Mutating a minibinder against Peptidase M20

Target, Peptidase M20 from unclassified candidate division NC10 (possibly a single domain): MSRESYMTLLRTADPRIAELLDQGFEFVTNAFRSGQAPRGVPARDCDQMAARLRREGWEVELAPAYDERGKALPQMASLWRRPSA

Starting binder: SAKMLGEYVFAYAIGDPDQAIALLKMLKKEAKNPEEFKKILRKLRKFLKDSPNKEVLEAIEKMLKE

Folding the sequences together gives this model.
């Protein structure tokens, strides 16, 4: 699945993501929500990643995460960024 | 479960290939047997073949040869 196809899927699956795309946000990654990573996986969670991006000068929003078929992944969030004004 | 870990590999593969590869290693450990693991790998390969992050696809191909 290409990045473009995935963005089309996400826009269709979630009206918040559609709104973020219309506002000029770009997809960064999906990441586990705090405390949701499986045991033994060294992972920076979505809140830590958002904080790092904000320190770097990005405007950051979180939205629900979805798999390749548009099924919700409740243990994850998607991270979206755009340049600050 | 191995099925859920496969979903997480996909979720990370587009934006964080190092994390996706870490999850692939856990998937190998969590799978009941090599056949289940390879079945999930073939599914991931199909979904990721057009992905811009070739690192995850390369790791999958290597693991399928093992």
């Amino acid at each position: 699945m290409s990045r473009e196809s995935y963005m089309t899927l996400l826009r269709t699956a979630d009206p918040r993501i559609a709104e973020l795309l219309d506002q000029g946000f770009e997809f960064v990654t999906n990441a586990f929500r705090s405390g949701q990573a499986p045991r033994g996986v060294p992972a920076r969670d979505c809140d830590q990643m958002a904080a790092r991006l904000r320190r770097e000068g990005w405007e950051v929003e979180l939205a629900p995460a979805y798999d390749e078929r548009g099924k919700a992944l409740p243990q994850m969030a998607s991270l979206w960024r755009r340049p600050s004004a | 479960s191995a099925k859920m870990l496969g979903e997480y590999v996909f979720a990370y593969a587009i934006g964080d290939p190092d994390q996706a590869i870490a999850l692939l290693k856990m998937l190998k450990k969590e799978a009941k047997n090599p056949e289940e693991f390879k079945k999930i790998l073939r599914k991931l390969r199909k979904f990721l073949k057009d992905s811009p992050n070739k690192e995850v696809l390369e790791a999958i191909e290597k693991m399928l040869k093992e």

Every structure here is modelled, and every verdict on binding rests on computed interface scores, not experiments.

1. What does F10Y do in the binder's first helix? Prediction: The candidate is inferior to the starting design by the score. Phenylalanine lies against target Y6, D67 and E68, whereas tyrosine keeps only E68, and binder F47 loses its own contact there. The added hydroxyl seems to fit poorly, and the starting design remains the reference.

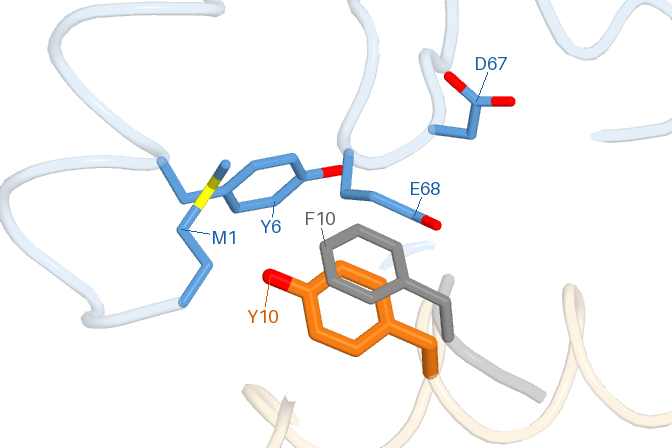
F10Y with target M1, Y6, D67 and E68; close-ups show the old side chain gray, the new one orange and target residues blue. Each close-up shows one of several predicted models, with close polar atoms joined by dashes; only those that persist from model to model count as bonds in the text.

2. How does I14M fare in the same helix? Prediction: It is superior by the score and becomes the reference. Both side chains meet target Y6 and F27, so flexible methionine may simply settle against these rings more comfortably than branched isoleucine.

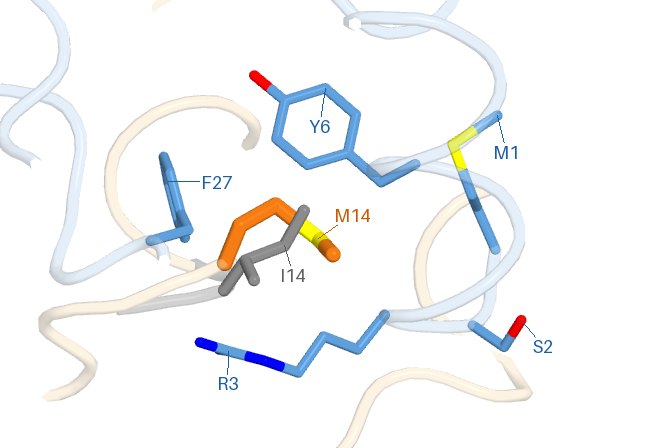
I14M with target M1, S2, R3, Y6 and F27.

3. What about D16E, in the following loop? Prediction: The score is comparable, and the reference stands. Either acid forms a salt bridge with target R44, so extra length appears to add little. Elsewhere, binder K43 comes near the similarly charged target R69.

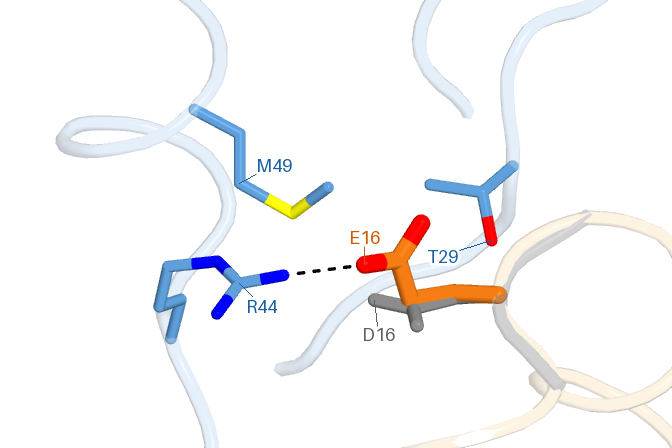
D16E with target T29, R44 and M49.

4. What happens with G15F in that loop? Prediction: By the score it is far inferior, and is dropped. Glycine only grazes target F27, V28 and T29, while phenylalanine reaches R3, Y6, F27 and T29. Binder A22 gains target P42, but binder M14 loses target F27, suggesting that the ring displaces a useful neighbour.

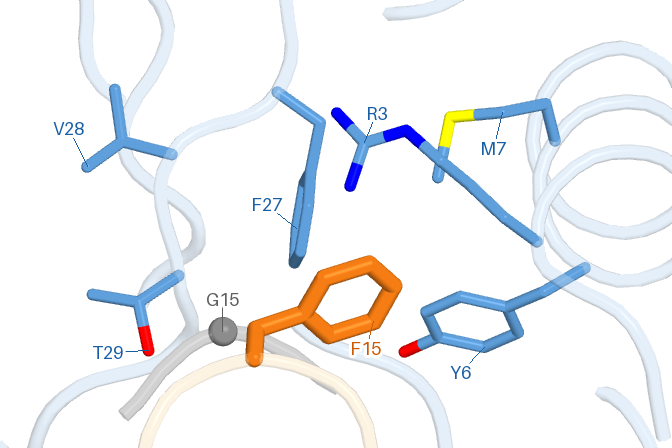
G15F with target R3, Y6, M7, F27, V28 and T29.

5. How does M14A compare? Prediction: This candidate is far inferior by the score, so methionine stays. Alanine loses target Y6 and scarcely reaches F27, probably leaving an aromatic patch poorly covered.

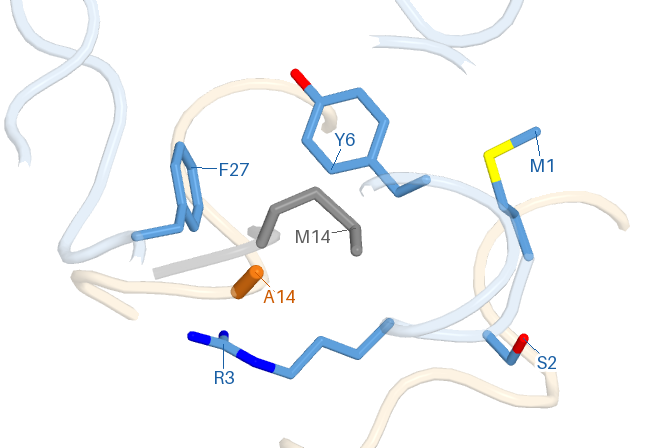
M14A with target M1, S2, R3, Y6 and F27.

6. What follows from A11S in the first helix? Prediction: The score rates it far inferior, and alanine is retained. Both residues form a backbone hydrogen bond to target N30 and rest against N30 and M76. The contacts do not explain the loss, though burying a hydroxyl could be costly.

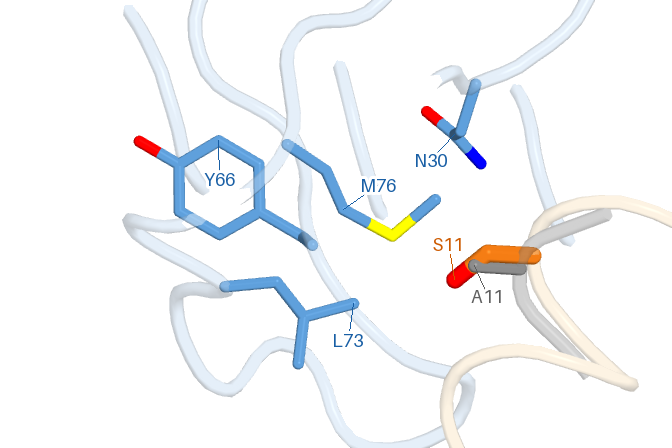
A11S with target N30, Y66, L73 and M76.

7. What does L5G+Y8R do in that helix? Prediction: The pair is far inferior by the score and is discarded. Glycine gives up leucine's faint contact with target P38, while arginine keeps tyrosine's contacts with target F32 and M76 and a hydrogen bond to Q75. New contacts elsewhere do not compensate. Glycine may loosen the helix, or arginine may replace the ring poorly, but the effects cannot be separated.

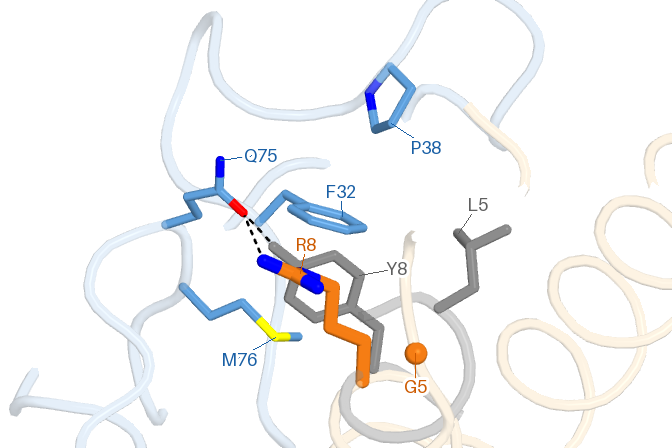
L5G+Y8R with target F32, P38, Q75 and M76.

8. And Y8V? Prediction: It is inferior by the score, so tyrosine stays. Valine still meets target F32 and M76 but loses the hydrogen bond to Q75, and binder Y12 slips off target N30. Either loss may contribute.

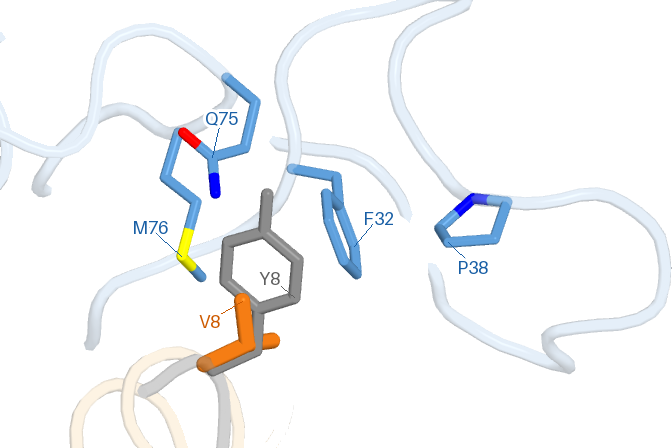
Y8V with target F32, P38, Q75 and M76.

9. How does F47V fare in the third helix? Prediction: Superior by the score, it joins I14M in the reference. Valine preserves the backbone hydrogen bond with target M1 and the contact with E68. Binder F10 now reaches target M1, although binder K43 nears the like charge of target R69. A smaller side chain may let the target's N terminus nestle closer.

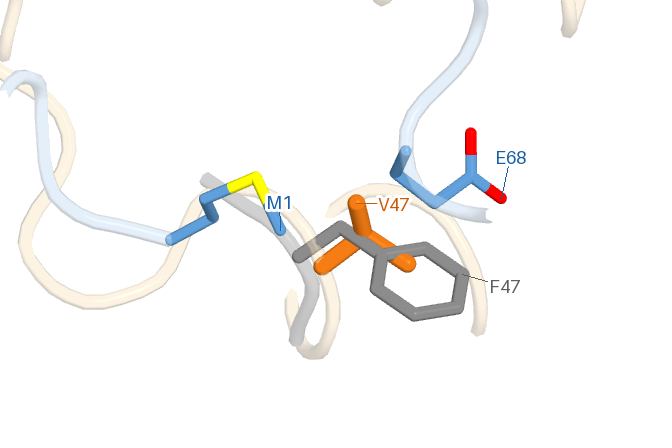
F47V with target M1 and E68.

10. What is the effect of A11V? Prediction: The mutation is far inferior by the score and is left behind. Valine keeps alanine's interactions with target N30 and M76 and adds D67 and L73. Since serine also fares badly, the site probably has little room for anything beyond a methyl group.

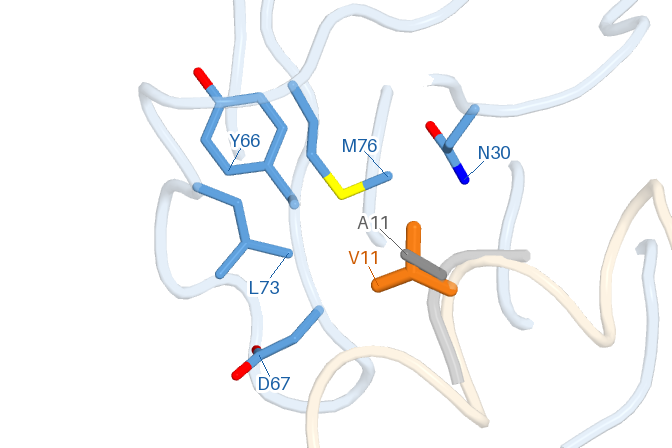
A11V with target N30, Y66, D67, L73 and M76.

11. What about M26Q in the second helix? Prediction: It is roughly level by the score, leaving the reference unchanged. Glutamine leans on target V41 as methionine does, and binder D50 picks up target S2. The position seems to tolerate a polar side chain of similar length.

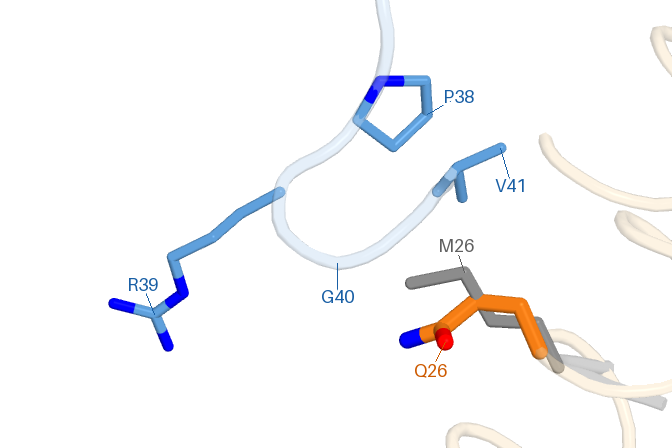
M26Q with target P38, R39, G40 and V41.

12. What does K43R do in the third helix? Prediction: The score is about the same, and lysine stays. Arginine adds a salt bridge to target E68 but, like lysine, sits near the positive target R69, which may offset the attraction. Binder M26 also gains target G40.

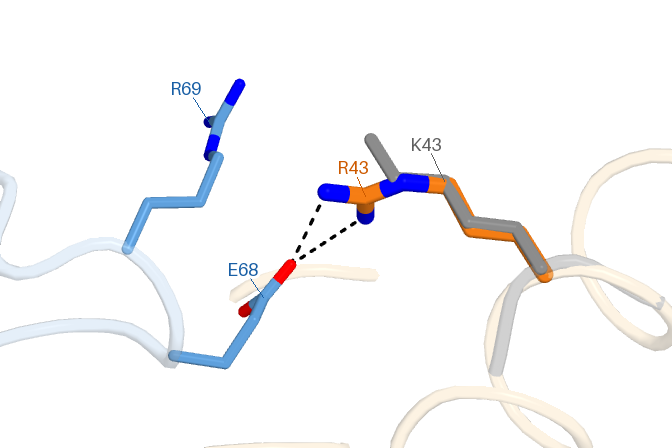
K43R with target E68 and R69.

13. How does L48S compare, in the same helix? Prediction: It proves far inferior by the score and is rejected. Both residues merely brush target M1, so interface contacts offer no explanation. Leucine may instead support the binder's own fold.

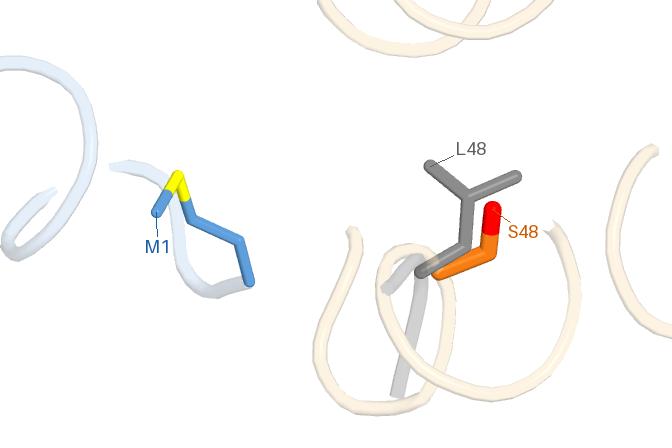
L48S with target M1.

14. What comes of L48R+S51Y, spanning that helix and the next loop? Prediction: By the score the pair is far inferior, and the reference holds. Arginine loses leucine's light touch on target M1, while tyrosine, like serine, hardly engages it. Binder K43 leaves the vicinity of target R69 without rescuing the result. Losing leucine is a plausible cause, given L48S, but tyrosine's share is unknown.

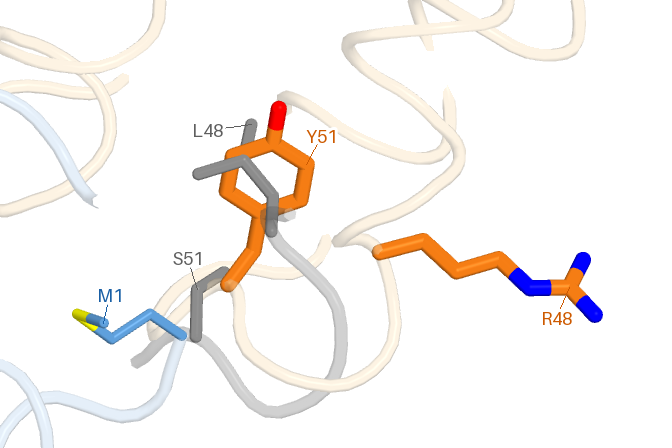
L48R+S51Y with target M1.

15. What happens with G15N? Prediction: The candidate is inferior by the score, so glycine remains. Where glycine only skims the surface, asparagine contacts target V28 and T29 and hydrogen bonds to the V28 backbone. However, binder Y8, M14 and Q19 lose packing against target Q75, F27 and A43, respectively. As with phenylalanine, a side chain here seems to disturb the surrounding fit.

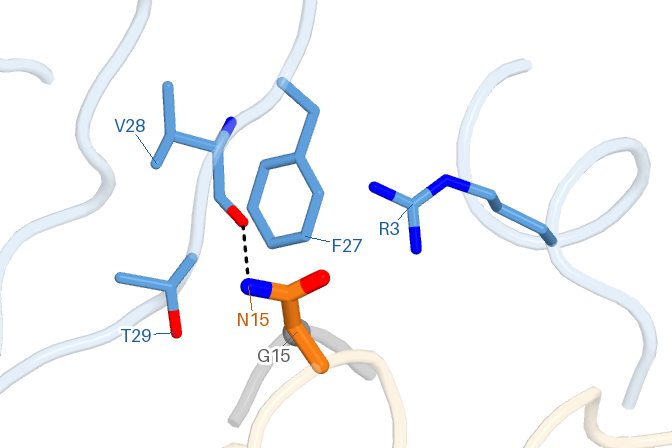
G15N with target R3, F27, V28 and T29.

16. How does Y12A+S51G fare? Prediction: The pair is superior by the score, and both mutations are kept. In the first helix, tyrosine contacts target N30, A31, F32 and M76 and hydrogen bonds to the F32 backbone, whereas alanine only grazes T29 and M76. Glycine in the loop, like serine, stays marginal, brushing target M1 and now S2. Binder M26 gains target G40, and binder F10 loses target M1. These contacts do not explain the gain, and neither mutation can be credited alone.

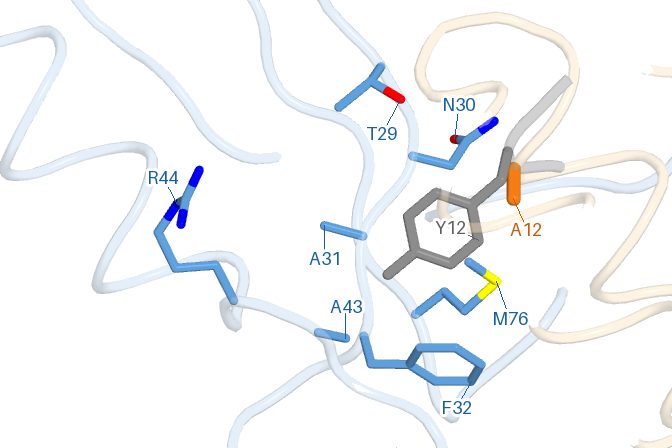
Y12A with target T29, N30, A31, F32, A43, R44 and M76.

The best design carries Y12A+I14M+F47V+S51G. It is far superior to the start by the score, and its interface is predicted with confidence.

Final binder: SAKMLGEYVFAAAMGDPDQAIALLKMLKKEAKNPEEFKKILRKLRKVLKDGPNKEVLEAIEKMLKE

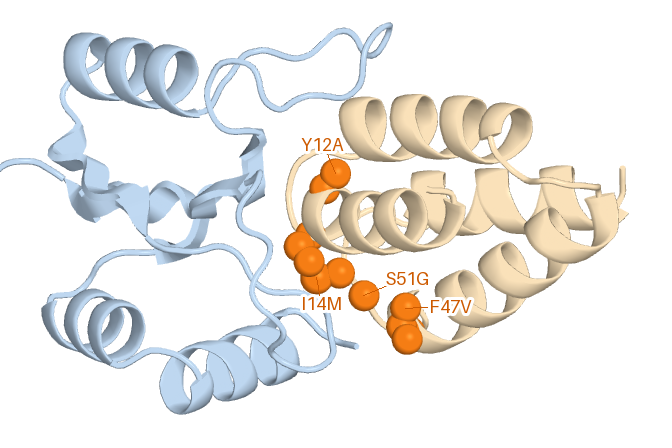
The final complex, with the target pale blue, the binder pale orange and side chains that differ from the start as orange spheres.

What does this target want from a binder? The predictions favor an interface built on the binder's first helix. They prefer phenylalanine at 10 against target Y6, D67 and E68, methionine at 14 against target Y6 and F27, and a small alanine at 11 against target N30 and M76. Tyrosine at 8 offers both a ring for target F32 and M76 and a hydrogen bond to Q75. Binder E7, never varied, forms salt bridges with target R69 and K71.

Beyond that helix, the predictions favor glycine at binder position 15, valine over phenylalanine at 47, leucine at 48, and small residues at 12 and 51 as a pair. Positions 16, 26 and 43 tolerate the similarly sized replacements tried. The changes to avoid are enlarging 11 or 15, shortening 8 or 14, adding a hydroxyl at 10 and making 48 polar. Extra contacts alone are a poor guide to predicted binding here.